Q: A lysine stands on a helix amid acidic and hydrophobic neighbours at this site on a DUF1330 domain-containing protein from Gammaproteobacteria. How does an antibody Fv meet that surface?

The target is: MPAFLIVHSKLTDADAFEHYVKAAGPSLERYQGTYLLGGSLSEVLEGSHDKDRTVIFQFPSIEDAKSWYQSEEYRSVKPLREHTGAFDFVLVNSF

The starting Fv is: VH: QVQLQQPGAELVRPGASVKLSCKASGYTSNFYYVNWFKQRPDQGLEWIGRIFSGEDLIHYNQKFKDKAILTVDRSSSTAYMQLSSLTSEDSAVYYCTRINLMSPDDLVLAYWGQGTSVTVSS VL: DVVMTQTPLSLPVSLGDQASISCRSSQTVDPSDLLNYLHWYLQKPGQSPKLLIYKISNRASGVPDRFSGSGSGTDFTLKISRVEAEDLGVYFCSQDFGLTNTFGGGTKLEIK

Structure prediction before any mutation:
């Protein structure tokens, strides 16, 4: 069953974030992660939400997504994301 | 294969603006950068700027900050560069390049358009 | 700002010769650095640049093994073991530094 990695972010250093994305993007391919969509916050219709940028990746399974997040490929580049903004990494299993 | 299509030539008057296009065809994803370069005759390549496909990440070479505006239309997989207040110094060939952020092999500038020759005539 | 200096500016050769092109960067390239890469491109007359060598020494797909890249620190070399007519054009080195992409001035490989 497909899994979705939903990343909500609020960037404080776009230049550094971009370096992270360039380094981290290829780590997703090895685990069959694919870019699904992204967008900017328009408004909060209900509830609370403190991020203004959302990107969604799809994986073949939740196990593939977890394996990616725990992989040496990703962990080696994850420090490049530090101090670039605030992030919520949310993993959702599809029904 | 990804192919980048650019118009071959643009003839413009001094002081005018021009909007250059760079359309990708073949397999593409919406997770990419487009870079733009300027090349004058018998000279090297100057990096103008880079834009993420989401348009929320744009970076300019300081030299071109007041000259170029980069945009992307994801639905048509087309990137644009608008050059303003044109002078003879802007006469050059302008290239677009594209990298797919999901592919290890695409982390370098491997895909280039054929270039648009801009001529600013007085 | 990164400055890439290529020598020579023009390299006349006979077909079958060995050719060597040098590139010096104002900033050190470390192959283990995930943000710092050095590459080589060939631009044939009337064409866009095409990737030849990425990350110092790796040949791009379809590039013949007569092309080799080497170097470390700030000094890099592209070698062509036996020049063929299809190799003629302008060679560029390029360095990616974070958010910027800097090209050298080019070396024109041409027939004597």
């Amino acid at each position: 069953m497909p899994a979705f990695l939903i990343v909500h972010s609020k960037l404080t250093d776009a230049d550094a974030f971009e370096h992270y994305v360039k380094a981290a993007g290829p780590s997703l391919e090895r685990y069959q992660g694919t870019y699904l969509l992204g967008g900017s916050l328009s408004e909060v219709l209900e509830g609370s939400h403190d991020k203004d940028r959302t990107v969604i990746f799809q994986f073949p399974s939740i196990e593939d997504a977890k394996s990616w997040y725990q992989s040496e490929e990703y962990r080696s580049v994850k420090p490049l994301r530090e101090h670039t903004g605030a992030f919520d990494f949310v993993l959702v299993n599809s029904f | 294969q990804v192919q980048l299509q650019q118009p071959g030539a643009e003839l413009v008057r001094p002081g005018a603006s021009v909007k250059l296009s760079c359309k990708a065809s073949g397999y593409t994803s919406n997770f990419y950068y487009v870079n733009w370069f300027k090349q004058r005759p018998d000279q090297g390549l100057e990096w103008i700027g880079r834009i993420f496909s989401g348009e929320d990440l744009i970076h300019y070479n300081q030299k071109f900050k007041d000259k170029a505006i980069l945009t992307v239309d994801r639905s048509s997989s087309t990137a644009y560069m608008q050059l303003s207040s044109l002078t003879s110094e802007d006469s050059a060939v302008y290239y677009c390049t594209r990298i797919n952020l999901m592919s290890p092999d695409d982390l370098v500038l491997a895909y280039w358009g054929q270039g648009t020759s801009v001529t600013v005539s007085s | 700002d990164v400055v890439m200096t290529q020598t020579p500016l023009s390299l006349p050769v006979s077909l079958g010769d060995q050719a060597s092109i040098s590139c010096r960067s104002s900033q050190t390239v470390d192959p283990s650095d995930l943000l710092n890469y050095l590459h080589w491109y060939l631009q044939k007359p009337g064409q866009s640049p095409k990737l030849l060598i990425y990350k110092i020494s790796n040949r791009a797909s379809g590039v013949p093994d007569r092309f080799s890249g080497s170097g470390s620190g700030t000094d890099f070399t592209l070698k062509i073991s036996r020049v063929e007519a299809e190799d003629l054009g302008v060679y560029f080195c390029s360095q990616d530094f974070g958010l910027t992409n800097t090209f050298g001035g080019g070396t024109k490989l041409e027939i004597k």

A: The lysine, K22, pairs with LC D96, while nearby E18 pairs with HC R50 and HC F31 rests against V21, Y35 and F57. HC and LC mark the binder's heavy and light chains, unmarked residues are the target's, and numbering is sequential along each chain. All structures and binding outcomes here are computed estimates, with no measurement behind them.

Q: What does HC Y to E at position 33 do?

A: Computed binding goes up sharply, and this becomes the parent sequence for the next step. The tyrosine hydrogen-bonds to E18, whereas the glutamate forms a salt bridge with K22. The pose shifts, bringing HC F52 against E18 and V21, so both charge pairing and new packing probably contribute.

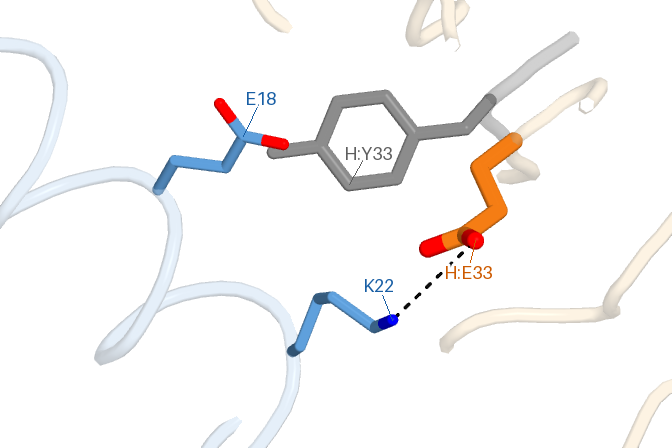
HC Y to E at position 33, with the old side chain gray, the new one orange, and target E18 and K22 blue. Here and below, any dashes link polar atoms that lie close in one sampled model; a bond that most other predictions lack is treated as absent in the text.

Q: And HC F to W at position 52?

A: Predicted affinity falls, so the parent sequence stays. Tryptophan keeps the contacts with E18 and V21 but loses K22, and HC F31 parts from F57. The larger ring may disturb its neighbours' fit.

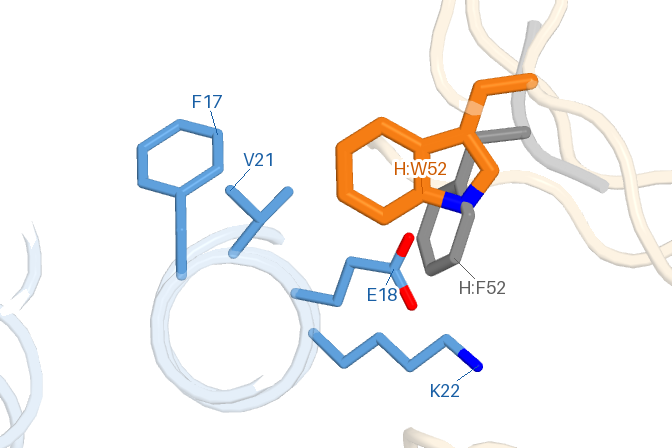
HC F to W at position 52, beside target E18, V21 and K22.

Q: What about HC P to A at position 104?

A: The edit is predicted to be helpful and is carried forward. Proline lies against P26 and E29, which alanine only grazes, and HC H59 loses its hydrogen bond to D15. These contacts don't explain the gain, though removing proline may let the loop settle more easily.

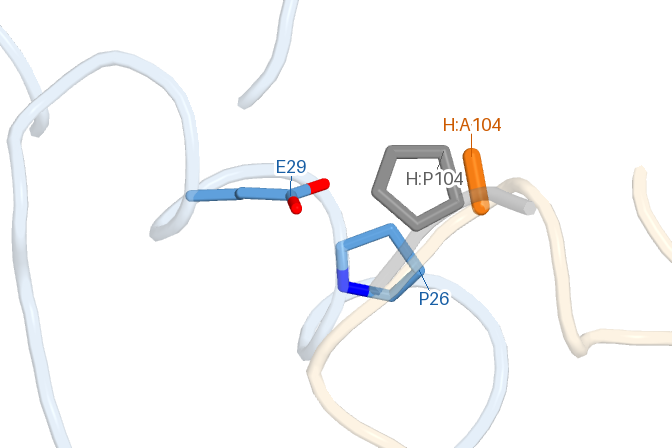
HC P to A at position 104, near target P26 and E29.

Q: How does HC F to L at position 52 fare?

A: Computed binding is about level, and the edit isn't kept. Leucine still covers E18 and V21, though not K22, while polar contacts elsewhere come and go. An aromatic ring seems unnecessary here.

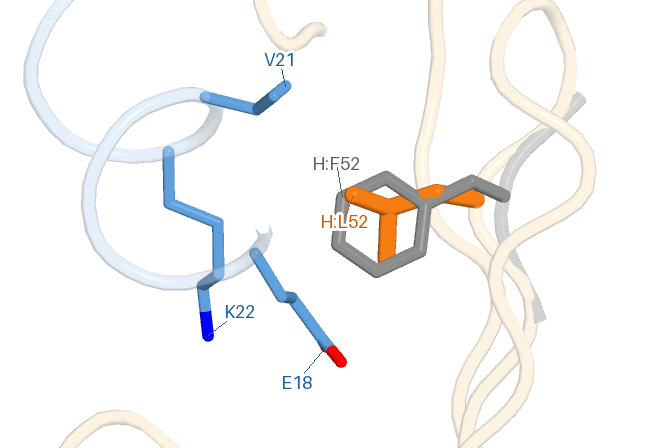
HC F to L at position 52, with target E18, V21 and K22.

Q: Suppose a step combines HC F to Y at position 31, HC A to P at position 104 and LC L to N at position 99?

A: Computed binding goes down, and the set is dropped. The Fv adopts a different pose: HC Y31 leaves the patch around Y35 for A23 and V77, HC P104 meets H19, and LC N99 trades D15 and E18 for a faint touch on E29. With the whole interface rearranged, no single edit can take the blame.

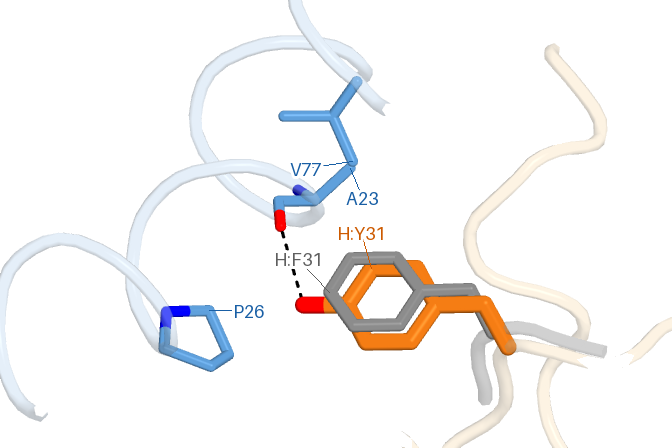
HC F to Y at position 31, with the old binder laid onto the new pose near target A23, P26 and V77.

Q: And HC A to P at position 104 with LC L to F at position 35 and LC L to N at position 99?

A: Predicted affinity falls steeply, so none is kept. LC F35 retains leucine's contacts with H19, K22 and A23, and LC N99 adds a hydrogen bond to D15. However, HC P104 has no stable contact, HC M102 loses T34 and HC L107 loses P26. Proline is a plausible contributor, since it also trails alanine when compared alone.

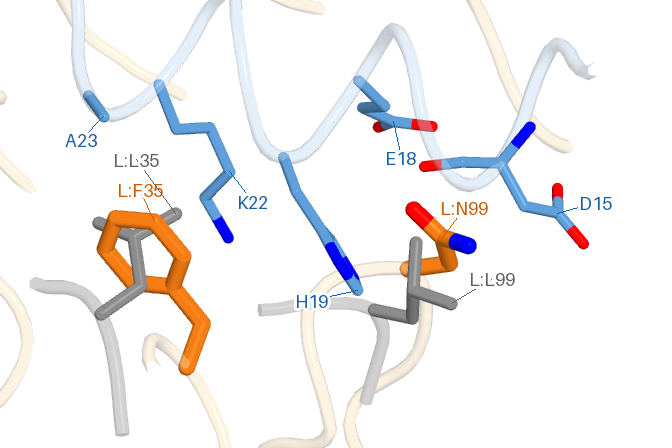
LC L to F at position 35 and L to N at position 99, among target D15, E18, H19, K22 and A23.

Q: What happens with LC L to E at position 35?

A: It is predicted to be harmless, but isn't adopted. Glutamate gives up leucine's packing on H19, K22 and A23, and LC D96 loses its salt bridge. The contacts don't show why this costs so little.

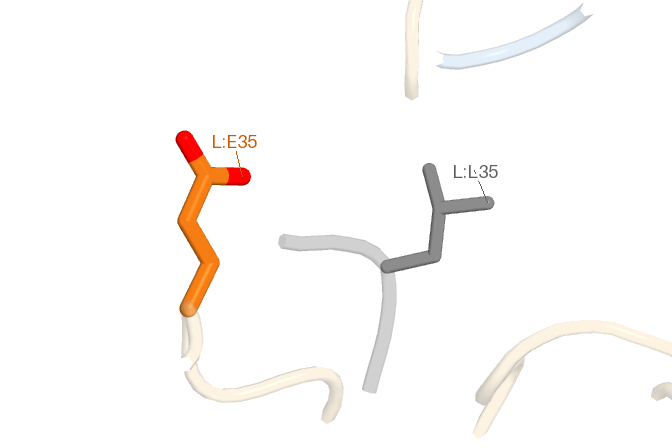
LC L to E at position 35, with the old binder laid onto the new pose and no target residue close enough to draw.

Q: How about three HC edits: F to M at position 31, D to Q at position 56 and S to A at position 103?

A: Together they are predicted to be harmful and are discarded. Methionine holds Y35 and F57 but misses V21, glutamine loses aspartate's marginal contact with R53, and alanine skims P26 and E29 as serine does. HC N30 also loses its hydrogen bond to the Y35 backbone. The individual effects can't be separated.

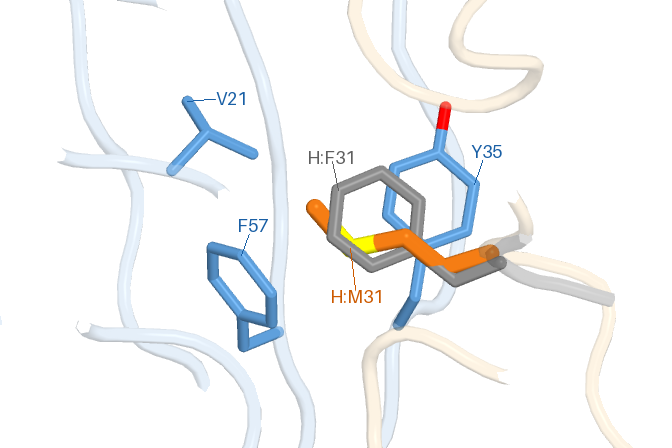
HC F to M at position 31, beside target V21, Y35 and F57.

Q: What comes of pairing HC F to Y at position 31 with LC L to F at position 35?

A: Predicted affinity rises, and both join the parent sequence. HC Y31 stays on Y35 and F57 while releasing V21, and LC F35 exchanges K22 for L80. The larger side chains may suit these patches, but each also appears in an earlier losing combination, so context seems to matter.

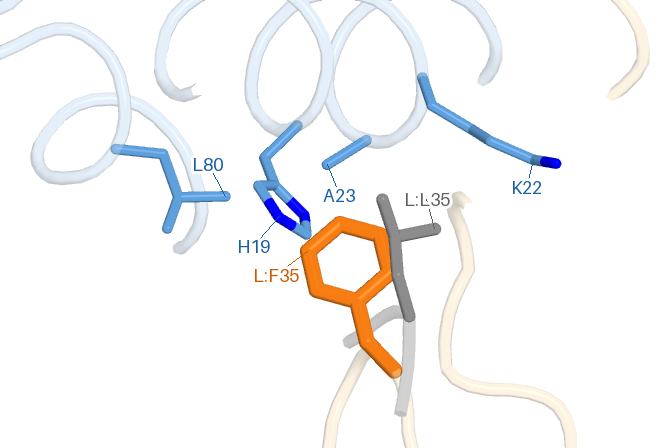
LC L to F at position 35, with target H19, K22, A23 and L80.

Q: Next, HC L to W at position 57, HC D to N at position 105 and LC G to N at position 98?

A: Computed binding goes down, leaving the parent sequence unchanged. Tryptophan adds V21 to leucine's F17 and E18, but HC F52 and HC E55 lose V21, which suggests crowding. LC N98 lacks glycine's backbone hydrogen bond to K22, another possible cost. HC position 105 has no lasting contact either way.

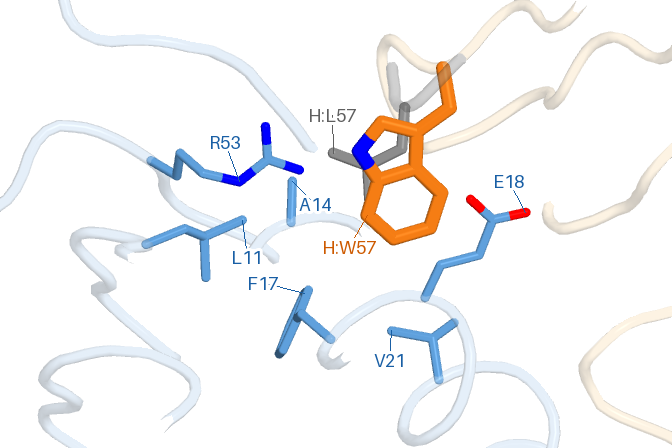
HC L to W at position 57, near target F17, E18 and V21.

Q: And HC L to P at position 57 alone?

A: This is predicted to be very harmful and is rejected. Proline abandons F17 and E18 and merely brushes A14, while HC E55 loses V21 and its backbone hydrogen bond to R53. Proline probably lacks the reach and may distort the loop.

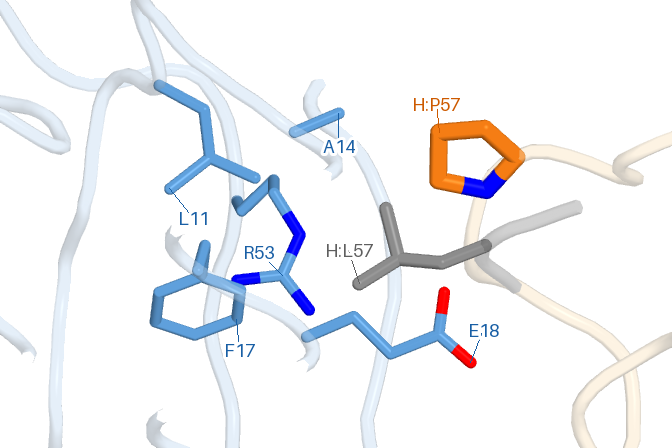
HC L to P at position 57, with target A14, F17, E18 and R53.

Q: What does HC L to I at position 101 do?

A: Predicted affinity falls, so leucine stays. It lightly touches V21, K22, G25 and P26, whereas isoleucine settles on V21 and neighbouring HC M102 loses F57. Branching close to the backbone may nudge the loop out of place.

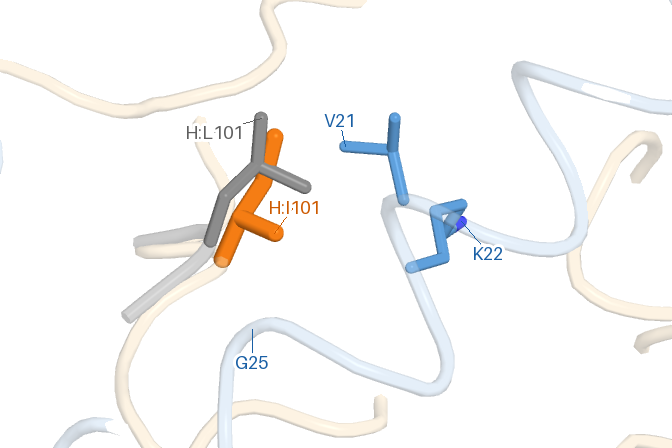
HC L to I at position 101, beside target V21, K22 and G25.

Q: How do HC Y to R at position 31 and HC L to I at position 57 fare together?

A: Computed binding goes down a long way, and neither is retained. In a different pose, arginine hydrogen-bonds to S76 and the E73 backbone, and isoleucine lies against E29 and R30. Their former aromatic partners, Y35, F57 and F17, are left behind, perhaps because a charge suits the first two poorly.

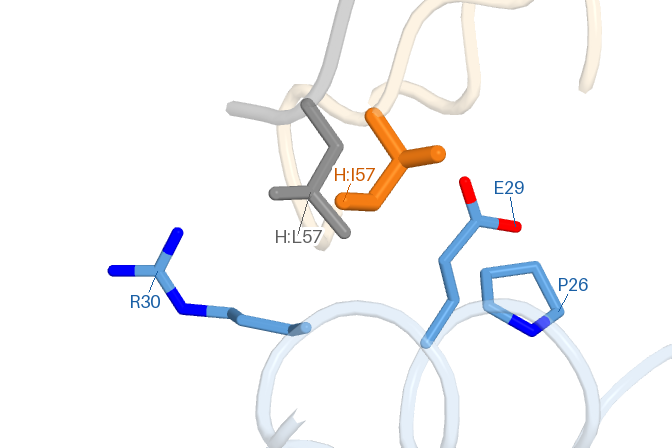
HC L to I at position 57, with the old binder laid onto the new pose near target P26, E29 and R30.

Q: What about HC F to L at position 52, LC F to Y at position 97 and LC L to N at position 99?

A: Computed binding goes up, and all three enter the parent sequence. HC L52 keeps E18 and V21, while LC Y97 loses a faint contact with H19. LC N99 hydrogen-bonds to E18 and H19, where leucine only packs. That polar match is a plausible reason, though no step isolates it.

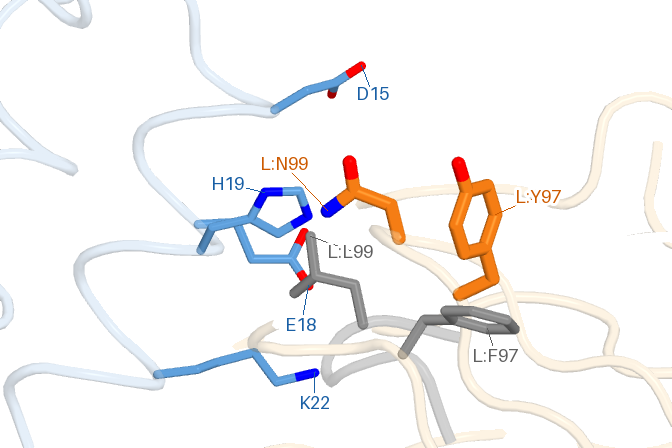
LC L to N at position 99 and F to Y at position 97, with target D15, E18, H19 and K22.

Q: And HC Y to E at position 31, HC E to T at position 55 and LC L to F at position 34?

A: Predicted affinity falls sharply, and the set is dropped. In the parent sequence, these positions respectively cover Y35 and F57, form a salt bridge with R53, and touch L80. The variant has no reliable pose, so its contacts can't explain the loss.

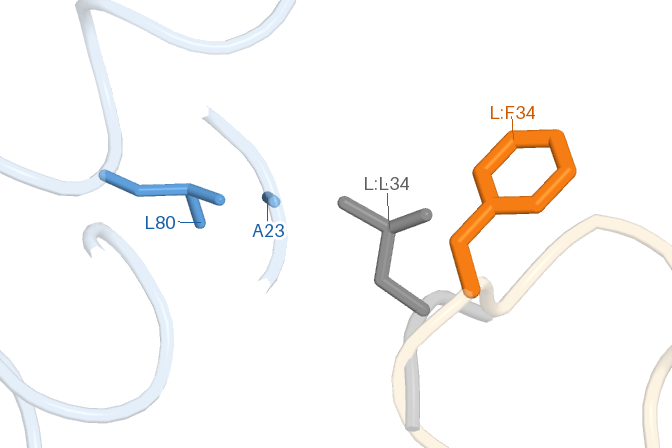
LC L to F at position 34, with the variant laid onto the earlier pose near target A23 and L80.

Q: What follows from the HC edits Y to V at position 31, R to I at position 50 and G to N at position 54?

A: They are predicted to be strongly harmful and aren't kept. Valine reaches Y35 but not F57, and isoleucine touches K22 but forfeits arginine's salt bridge with E18. Asparagine preserves the backbone hydrogen bond to Y35 and adds packing there. The losses probably outweigh any relief from removing a positive charge near K22.

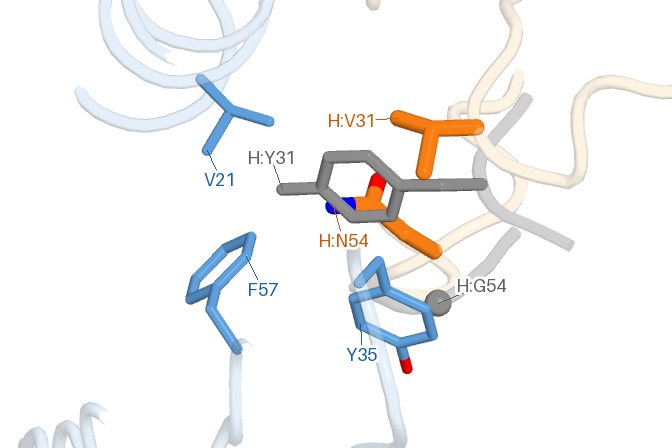
HC G to N at position 54 and Y to V at position 31, beside target V21, Y35 and F57.

Q: Which design comes out best overall?

A: It carries HC Y31, E33, L52 and A104 with LC F35, Y97 and N99. Its computed binding is far above the start's, and its interface is modelled with confidence.

Its sequence is: VH: QVQLQQPGAELVRPGASVKLSCKASGYTSNYYEVNWFKQRPDQGLEWIGRILSGEDLIHYNQKFKDKAILTVDRSSSTAYMQLSSLTSEDSAVYYCTRINLMSADDLVLAYWGQGTSVTVSS VL: DVVMTQTPLSLPVSLGDQASISCRSSQTVDPSDLFNYLHWYLQKPGQSPKLLIYKISNRASGVPDRFSGSGSGTDFTLKISRVEAEDLGVYFCSQDYGNTNTFGGGTKLEIK

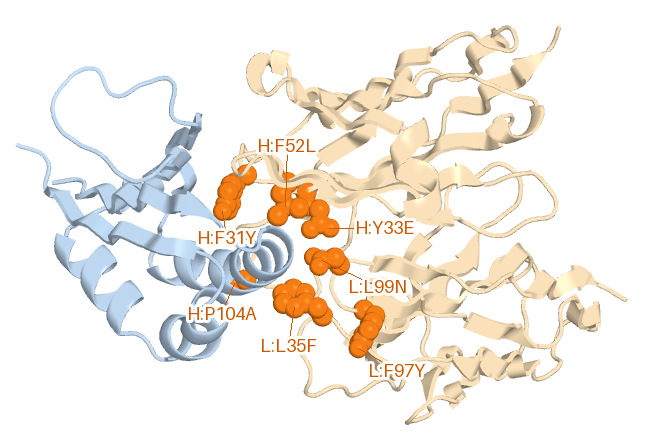
The whole final complex, with the target pale blue, the binder pale orange and side chains that differ from the start as orange spheres.

Q: So what does this target want from a binder?

A: The predictions favor complementary charges, most clearly HC E33 facing K22, alongside HC R50 facing E18 and HC E55 facing R53. Around these they favor an aromatic ring at HC position 31 for Y35 and F57, leucine or phenylalanine at HC position 52 for V21, and leucine at HC position 57 for F17. Near HC M102, which covers G25, L28 and T34, they prefer leucine at HC position 101 and alanine at HC position 104. LC F35 and polar LC N99 appear to suit the surface around H19, though their support comes only from combinations.

They disfavor proline at HC positions 57 and 104, tryptophan at HC position 52 and isoleucine at HC position 101. Every combination that removes the ring at HC position 31 also lowers predicted affinity.